The most distinctive feature of this binding site is a tryptophan on a target helix, a large, flat, greasy side chain with leucines close by. It belongs to a transposase of the IS116/IS110/IS902 family from Pseudomonadota, possibly only one domain of the protein. Transposases move segments of DNA from one place to another. The binder is a minibinder of 78 residues.

Target sequence: MVNARPVKPVPGHKTDIGDAQWLATLARAGLLRGSFVPPAKLRELRLIARQRQKLVGLLSSEKNRLHKVLTDAGVRLGVVVSDLHGQSARAMIKGILKGQAPHEVLALASRRLKAGREELHDALQGDLTASHVFVLDELLRHIEELEARIARFDARLLDELASEHNALALLQTVPGVDTIGAAMLLVEIGSDMSVFGRPDRLASWVGICPGNNESAGKRKSGRVRKGNP

Starting binder sequence: SEEEKRLAKRLFLELVARYPARRFRRALARGESPDDPEVRRLARLARAFSRVGREGDDEELDRAVAEAAAYLKSVFGR

This is the structural model for those sequences.
Amino acid sequence: MVNARPVKPVPGHKTDIGDAQWLATLARAGLLRGSFVPPAKLRELRLIARQRQKLVGLLSSEKNRLHKVLTDAGVRLGVVVSDLHGQSARAMIKGILKGQAPHEVLALASRRLKAGREELHDALQGDLTASHVFVLDELLRHIEELEARIARFDARLLDELASEHNALALLQTVPGVDTIGAAMLLVEIGSDMSVFGRPDRLASWVGICPGNNESAGKRKSGRVRKGNP
Amino acid sequence: SEEEKRLAKRLFLELVARYPARRFRRALARGESPDDPEVRRLARLARAFSRVGREGDDEELDRAVAEAAAYLKSVFGR
């Protein structure tokens, strides 16, 4: 039976203790082995992730076009809501497209509004032609279709990463990190983590910091005590 | 445990740092200027997240984690 003693820490330095704790964290998450996802599978996951990011870019562009058309028609949602891409803004846009009166549209906002009532009413008094309504409706449909497609890509990535639940769970303990954020991180840097798990890569990282290059410095140029700050 | 949570935050920052670093290198490979404000922002984020992940104290760690999480939301958005 092989002993569970993979690497002995180099004695006597606090960097060695930090490295051991770091290695233990990676091992617990299944990241230390560096092959948590086979290279061919990782390449396939990156294909899915790359296409997902293209869809996110398209979504952002379509959202900007939606608000540009609204502004061209004289509707200034930025006066009314702080988040032009939030649920309140989306609901207000849909109300405007249905022909709801400004007071009905304002009731759709879920938060206290940025300005006084008369200014808010004036901000919603656009001159929407039939062409504006048609284009805005088509843009909104496209936005929602892109959102649904991105959700399908997310579901596929998570399905393909089901075996990586320990790593996903560890990353999700960090405040503000959701499941997709964790998944995208693992996909984008999965092979890079195998590099982190090798002792020579940790030593290279430590070699960037002052004071860690003396153990093998005889075969280097050896001038590290020159007064670089 | 609290120690595990701290190490997860450090892992998160080191991982996140590589994403703006990759985008920085790709921007330069496309011929974008290193003086472009967005390219400089990518370099700043990569250096800051990596440094705090390695050697930040608890206050720096929590602040950087919040910034890194917000960055990921903006990049990986919906």
């Amino acid at each position: 039976m092989v002993n569970a003693r993979p690497v002995k820490p180099v004695p006597g330095h606090k960097t060695d203790i930090g490295d051991a704790q770091w290695l233990a964290t990676l091992a617990r998450a299944g990241l230390l082995r560096g092959s948590f996802v086979p290279p061919a599978k990782l390449r396939e996951l990156r294909l899915i992730a790359r296409q997902r990011q293209k869809l996110v870019g398209l979504l952002s562009s379509e959202k900007n076009r939606l608000h540009k058309v609204l502004t061209d028609a004289g509707v200034r949602l930025g006066v009314v809501v702080s988040d032009l891409h939030g649920q309140s803004a989306r609901a207000m846009i849909k109300g405007i497209l249905k022909g709801q009166a400004p007071h009905e549209v304002l009731a759709l906002a879920s938060r206290r509004l940025k300005a006084g009532r008369e200014e808010l009413h004036d901000a919603l008094q656009g001159d929407l032609t039939a062409s504006h309504v048609f284009v805005l409706d088509e843009l909104l449909r496209h936005i929602e279709e892109l959102e649904a497609r991105i959700a399908r890509f997310d579901a596929r990535l998570l399905d393909e990463l089901a075996s990586e639940h320990n790593a996903l769970a560890l990353l999700q303990t960090v405040p503000g990190v959701d499941t997709i954020g964790a998944a995208m991180l693992l996909v984008e840097i999965g092979s890079d983590m195998s590099v982190f798990g090798r002792p020579d890569r940790l030593a290279s990282w430590v070699g960037i910091c002052p004071g860690n290059n003396e153990s093998a410095g005889k075969r280097k140029s050896g001038r590290v005590r020159k007064g670089n700050p | 445990s609290e120690e595990e949570k701290r190490l997860a935050k450090r892992l998160f920052l080191e991982l996140v740092a590589r994403y703006p670093a990759r985008r920085f290198r790709r921007a330069l490979a496309r011929g974008e200027s290193p003086d472009d404000p967005e390219v400089r922002r990518l370099a700043r984020l990569a250096r800051a997240f990596s440094r705090v992940g390695r050697e930040g104290d608890d206050e720096e760690l929590d602040r950087a984690v919040a910034e890194a999480a917000a960055y990921l939301k903006s990049v990986f958005g919906r």

The tryptophan is the target's W22. Near it lie the target's L170, L171, V174, L185 and I189, which form an apolar surface, while the target's R46, R50, E188 and D192 bring charge to its edge. In the starting design, helix 1 of the binder covers most of this ground: L11 and E14 meet W22, L15 lies against L185, I189 and M193, and R22 pairs with E188. Helix 3 adds A69 against the target's G176 and F76 against its M184. The structures, and the direction of every change in binding described here, are computed predictions that no measurement has confirmed.

The first step combines two mutations in helix 1 of the binder, E to D at position 4 and L to N at position 15. E4 forms a salt bridge with the target's R28, and L15 sits against the target's L185, I189 and M193. For binding to the target, the pair is predicted to be harmful, so the starting design remains the reference. Neither new side chain is placed with confidence. A likely reason is that asparagine brings a polar group to an apolar patch, though the shorter acid at position 4 may contribute.

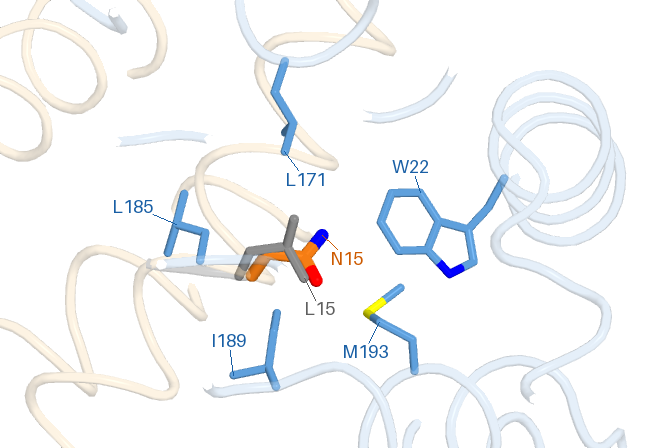
L to N at position 15, with the old side chain in gray, the new one in orange and the target's W22, L171, L185, I189 and M193 in blue, laid onto the earlier design's pose. Here and below, any dashes link polar atoms that lie close in one sampled model; some don't hold up in repeat predictions, and the text doesn't count them.

The next step pairs R to S at position 10 with F to Y at position 12. R10 only grazes the target's W22, whereas F12 rests on the target's V174, V177 and L185. The double variant is predicted to bind much more weakly, and the reference stands. The model gives no reliable position for S10 or Y12. The hydroxyl of tyrosine may be unwelcome among these apolar residues, but the two mutations are not separated.

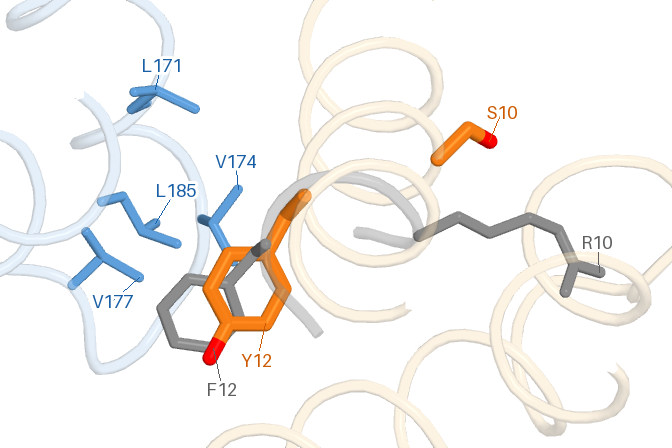
F to Y at position 12 and R to S at position 10, beside the target's L171, V174, V177 and L185.

Here F becomes L at both position 12 and position 76. F12 has the contacts just described; F76, near the end of helix 3, touches the target's M184 and hydrogen-bonds through its own backbone to R52. My read on this pair is a predicted loss in affinity, and the reference is kept. The new contacts are unresolved. Two aromatic rings are lost at once, which may leave the surface less well filled, but the result cannot say which ring matters.

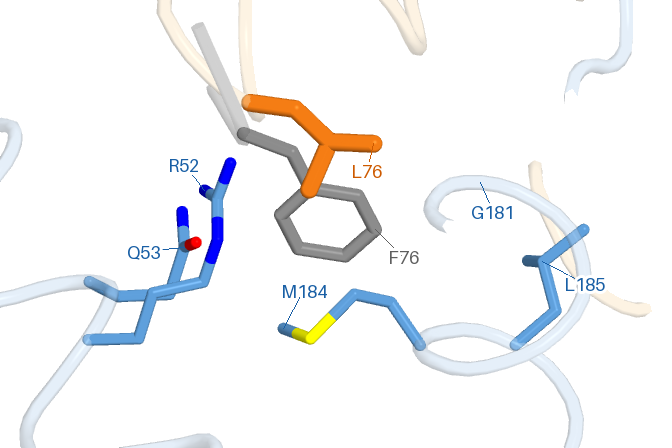
F to L at position 76, near the target's R52, Q53, G181, M184 and L185.

Position 15 returns with L to K, together with F to W at position 76. The old residues are the leucine against L185, I189 and M193 and the phenylalanine against M184. Our model estimates that the combination greatly diminishes binding, so neither mutation is carried forward. Where K15 and W76 would settle is unclear. The plainest inference is that lysine places a charge against an apolar part of the target; the effect of the larger ring at 76 stays open.

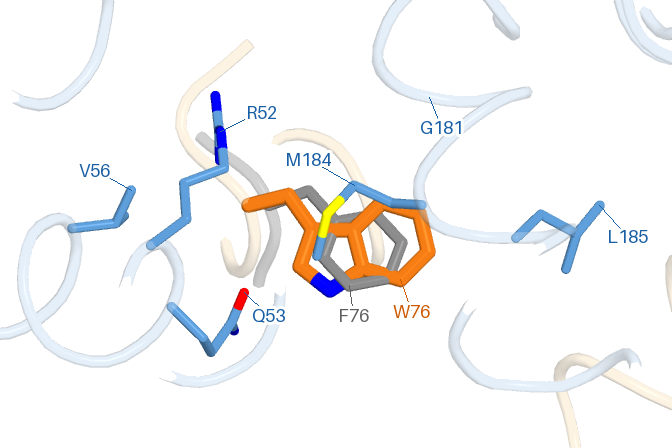
F to W at position 76, with the target's R52, Q53, V56, G181, M184 and L185.

This step joins F to G at position 12 with A to L at position 69. F12 covers the target's V174, V177 and L185, and A69, on helix 3, fits against the target's G176. My guess, following the model's prediction, is that the pair weakens binding severely, and the reference does not change. No dependable contacts can be assigned to either replacement. Glycine has no side chain with which to cover the apolar surface, a probable part of the loss, while leucine may be too large beside G176.

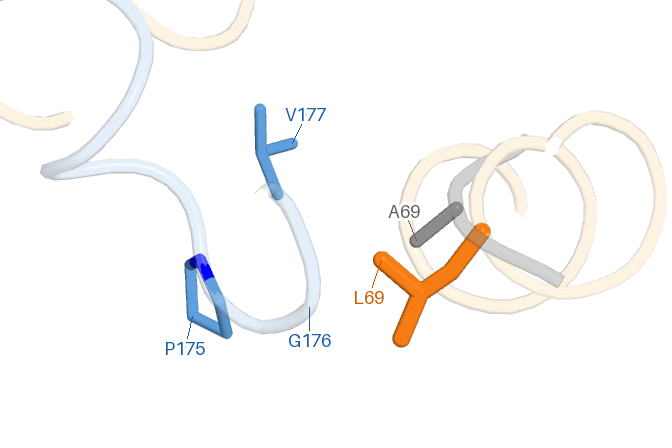
A to L at position 69, laid onto the earlier design's pose beside the target's P175, G176 and V177.

Now L to E at position 15 is combined with F to L at position 76. The first removes the leucine facing L185, I189 and M193, the second the ring facing M184. For binding to the target, this combination is predicted to be strongly harmful, and the reference survives. The modelled interface is again too uncertain to read contact by contact. As with lysine, a charged side chain at position 15 seems poorly suited to apolar neighbors, although the change at 76 is part of the same result.

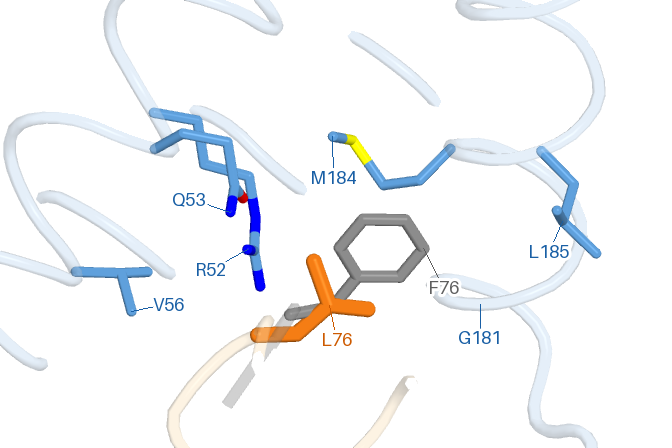
F to L at position 76, laid onto the earlier design's pose near the target's R52, Q53, V56, G181, M184 and L185.

Next come Y to R at position 19 and S to F at position 50. Y19 lies against the target's E188; S50, on helix 2, has no lasting contact with the target. The double variant is predicted to bind more weakly, leaving the reference in place. Neither new residue has a trustworthy position. Arginine could attract the acidic E188, so simple charge does not explain the loss, and the contacts offer no firm alternative.

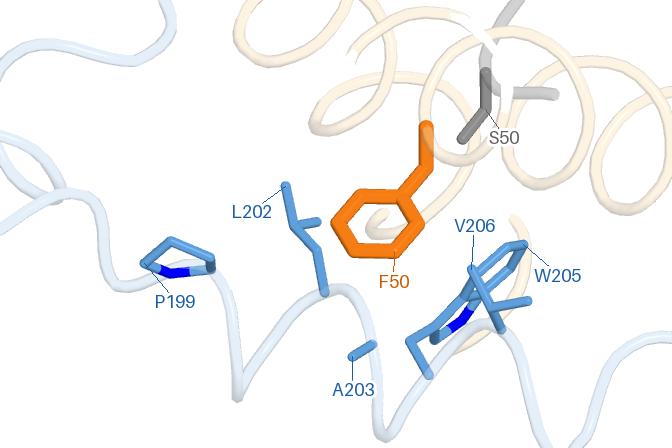
S to F at position 50, with the target's P199, L202, A203, W205 and V206.

The following step tests L to I at position 15 with R to Y at position 22. L15 occupies the patch of L185, I189 and M193, while R22 forms a salt bridge with the target's E188 and hydrogen-bonds to its backbone, despite lying near the positive R46. My read on this pair is a predicted loss in affinity; the reference is retained. The new arrangement is not resolved. Tyrosine cannot replace arginine's positive charge opposite E188, which may account for some of the loss.

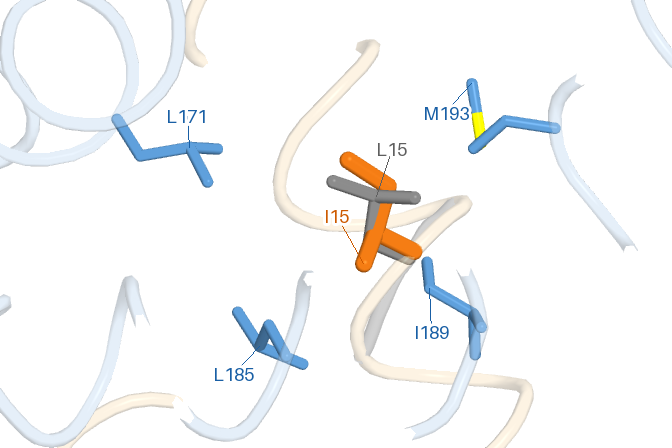
L to I at position 15, laid onto the earlier design's pose against the target's L171, L185, I189 and M193.

This step changes A to Q at position 8 and L to V at position 11. A8 touches the target's L170, and L11 spans the target's W22, L31 and L171. Our model estimates that the pair boosts binding by a large margin, so both mutations enter the reference. Q8 still touches L170, while V11 now meets W22, T25 and L26. The binder shifts, and F12 and V16 both lose contact with L185. The smaller valine may suit the shifted fit beside W22, but the contacts alone do not explain so large a gain.

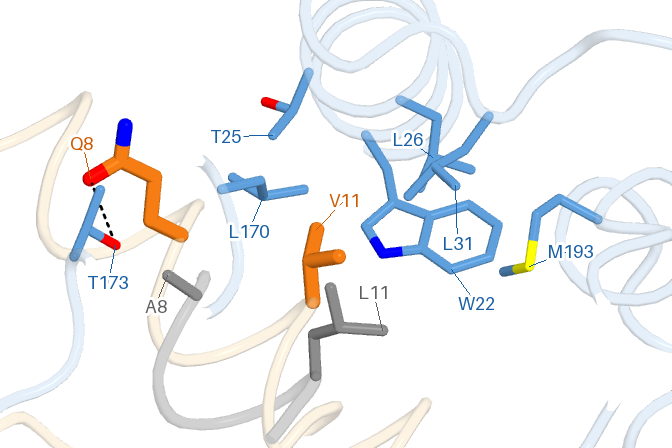
L to V at position 11 and A to Q at position 8, around the target's W22, T25, L26, L31, L170, T173 and M193.

On this new reference, E becomes R at position 14 and R becomes H at position 54. E14 has only marginal contact with the target's F196 and W205, and R54, on helix 2, has none that lasts. My guess, following the model's prediction, is that the pair weakens binding, and it is not kept. R14 gains a salt bridge with the target's D19, but the shifted pose loses the one between E4 and R28, as well as R18's contact with F196. The new charge pair may simply not repay those losses.

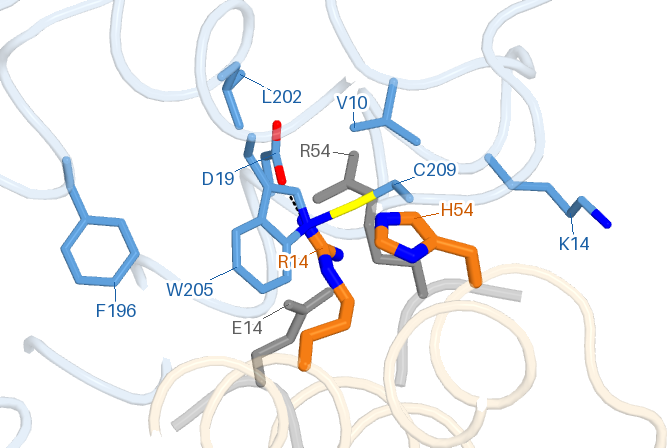
R to H at position 54 and E to R at position 14, with the target's V10, K14, D19, F196, L202, W205 and C209.

V to I at position 11 is tried with E to D at position 55. V11 rests on the target's W22, T25 and L26; E55, on helix 2, makes no stable contact. For binding to the target, the pair is predicted to be harmful, and V11 stays in the reference. I11 keeps W22 and T25 but loses L26, and D55 remains away from the target. The extra bulk of isoleucine may disturb the fit at this position.

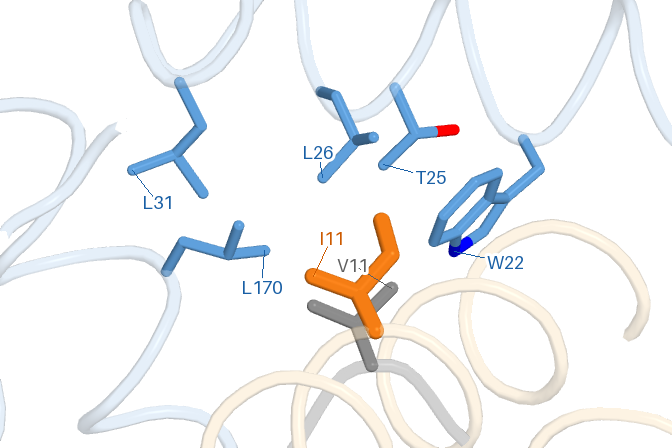
V to I at position 11, beside the target's W22, T25, L26, L31 and L170.

R to Y at position 25 is then joined to G to M at position 77. R25 has no settled partner, and G77, in the loop after helix 3, only brushes the target's V56. The double variant is predicted to bind far more weakly, so the reference holds. Y25 reaches the target's L202 and W205, and M77 reaches its I180. Yet V11 loses L26, A69 loses G176 and F76 exchanges Q53 for E188. The larger side chains may gain their contacts by disturbing the existing fit.

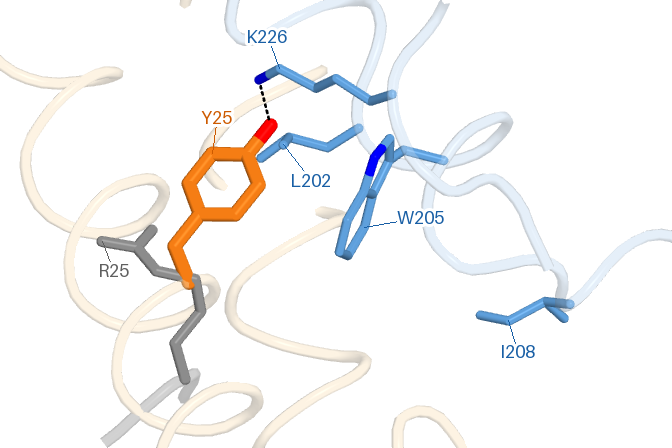
R to Y at position 25, near the target's L202, W205, I208 and K226.

Position 15 is revisited with L to Y, alongside V to M at position 16. L15 now touches the target's L31, I189 and M193, and V16 lies at the margin of L185. My read on this pair is no real difference in predicted affinity, and the reference is left as it is. Y15 spreads over L171, L185, I189, G190, M193 and F196 and hydrogen-bonds to the backbone of G190; M16 meets L185. V11 loses L26 in the shift, but the contacts do not show why so many gains bring no net benefit.

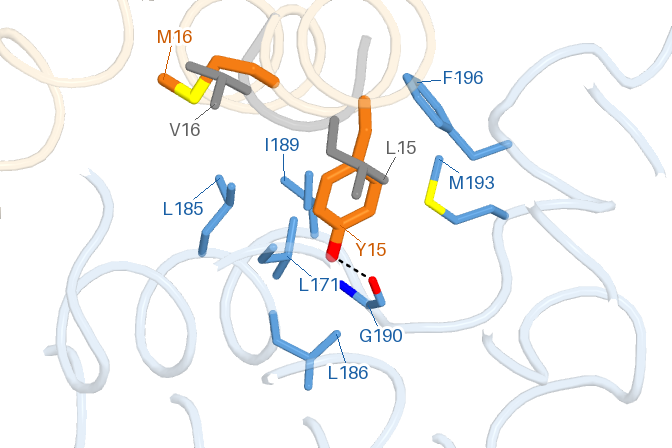
L to Y at position 15 and V to M at position 16, with the target's L171, L185, L186, I189, G190, M193 and F196.

The next pair is F to L at position 12 and E to D at position 14. F12 rests on the target's V174 and V177, while E14 is loosely placed near F196 and W205. Our model estimates that the pair boosts binding, and both mutations join the reference. L12 now meets L171 and V174, and D14 lies against W22. L15 gains L171 and L72 gains V177, though E4 loses its salt bridge with R28. The smaller leucine may allow a closer fit, but the two mutations cannot be credited separately.

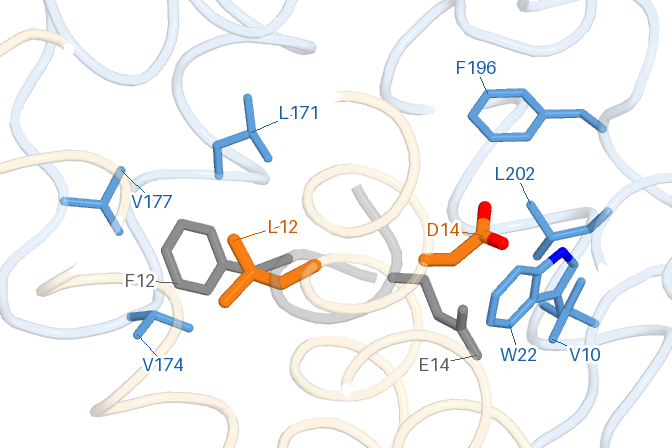
F to L at position 12 and E to D at position 14, around the target's V10, W22, L171, V174, V177, F196 and L202.

Q to G at position 8 now accompanies V to L at position 11, which restores the leucine of the starting design. Q8 touches the target's T173, and V11 touches its W22 and L170. My guess, following the model's prediction, is that the pair weakens binding badly, and the reference is unchanged. G8 makes only faint contacts, while L11 leaves W22 for L31, L170 and L171. Glycine removes a side chain and tends to loosen a helix, a plausible contribution to the loss.

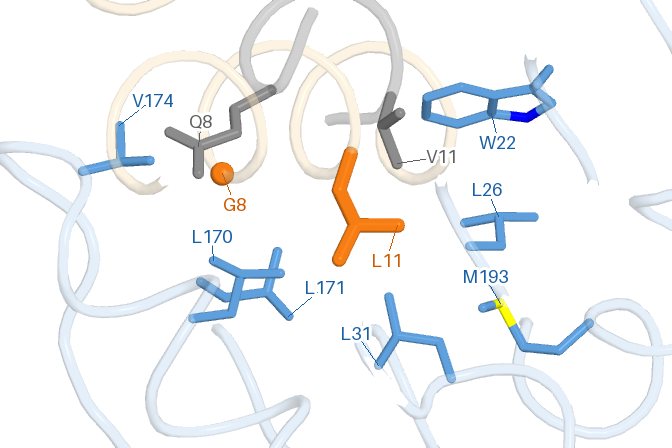
V to L at position 11 and Q to G at position 8, near the target's W22, L26, L31, L170, L171, V174 and M193.

V to L at position 11 appears again, now with E to I at position 4. V11 touches W22 and L170; E4 no longer has a stable partner. For binding to the target, the combination is predicted to be strongly harmful, so the reference is kept. I4 finds W22, but L11 retains only L170, L7 loses both Q21 and W22, and Q8 loses T173. The new apolar contact at position 4 may come at the expense of its neighbors.

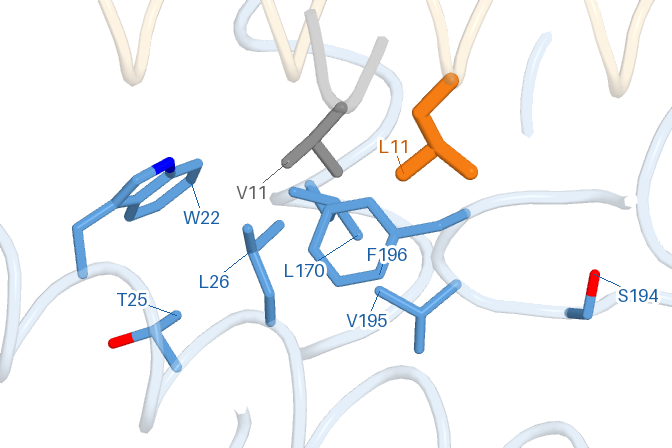
V to L at position 11, with the target's W22, T25, L26, L170, S194, V195 and F196.

V to L at position 11 is also combined with R to M at position 22. V11 has the same two contacts, while R22 forms a salt bridge with the target's D192 and hydrogen-bonds to the backbone of E188, though it lies near the positive R46 and R50. The double variant is predicted to bind much more weakly, and the reference stands. L11 keeps W22 but loses L170, and M22 merely rests against E188. Methionine cannot supply the lost positive charge, a likely part of the result.

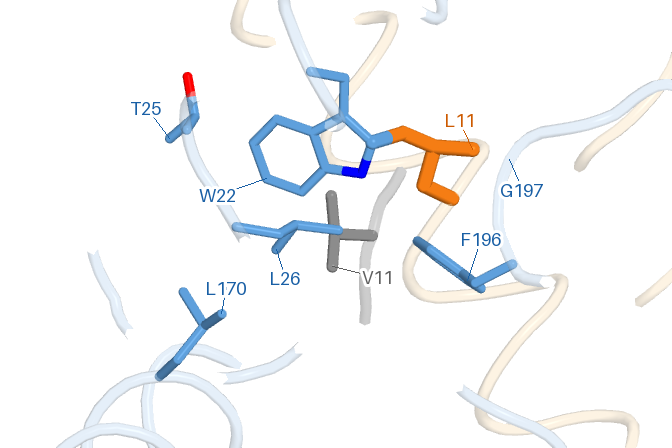
V to L at position 11, beside the target's W22, T25, L26, L170, F196 and G197.

The best design is therefore the starting sequence with Q at position 8, V at 11, L at 12 and D at 14. It is predicted to bind far better than the starting design.

Final binder sequence: SEEEKRLQKRVLLDLVARYPARRFRRALARGESPDDPEVRRLARLARAFSRVGREGDDEELDRAVAEAAAYLKSVFGR

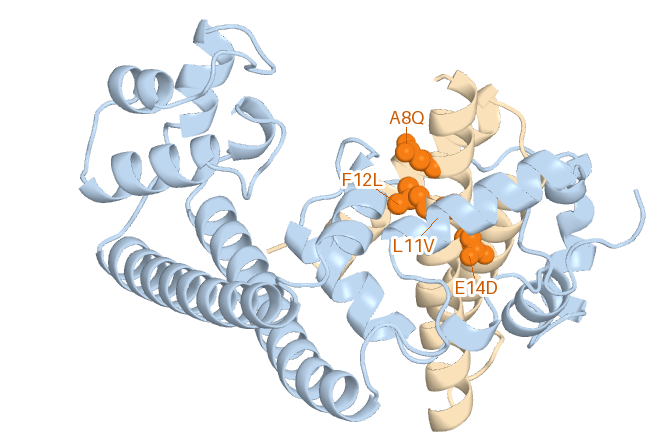
The whole final complex, with the target in pale blue, the binder in pale orange and the side chains that differ from the start shown as orange spheres.

What this target wants, as far as the predictions show, is a closely fitted apolar face on helix 1, bordered by well-placed charge. Near W22, position 11 favors valine: isoleucine and a return to leucine both accompany predicted losses, though always with a second mutation. Position 12 needs an apolar side chain against L171 and V174. Leucine is favored in the later pose together with D14, but not in the starting pose together with L76, so its value may depend on context. Position 15 favors leucine; tyrosine appears tolerable alongside M16, while pairs containing asparagine, lysine, glutamate or isoleucine are predicted to fare worse.

At the charged edge, position 22 favors arginine, which can reach D192 and the backbone of E188; the pairs that replace it with tyrosine or methionine are predicted to lose affinity. On helix 3, the predictions favor keeping phenylalanine at position 76 and a small alanine at position 69 beside G176, although neither is tested alone. Glutamine at position 8 and aspartate at position 14 belong to favored pairs, so their separate shares are unknown. The main things to avoid, on these predictions, are charge at position 15, glycine in the contact face of helix 1, and added bulk that wins a new contact by shifting the rest of the binder.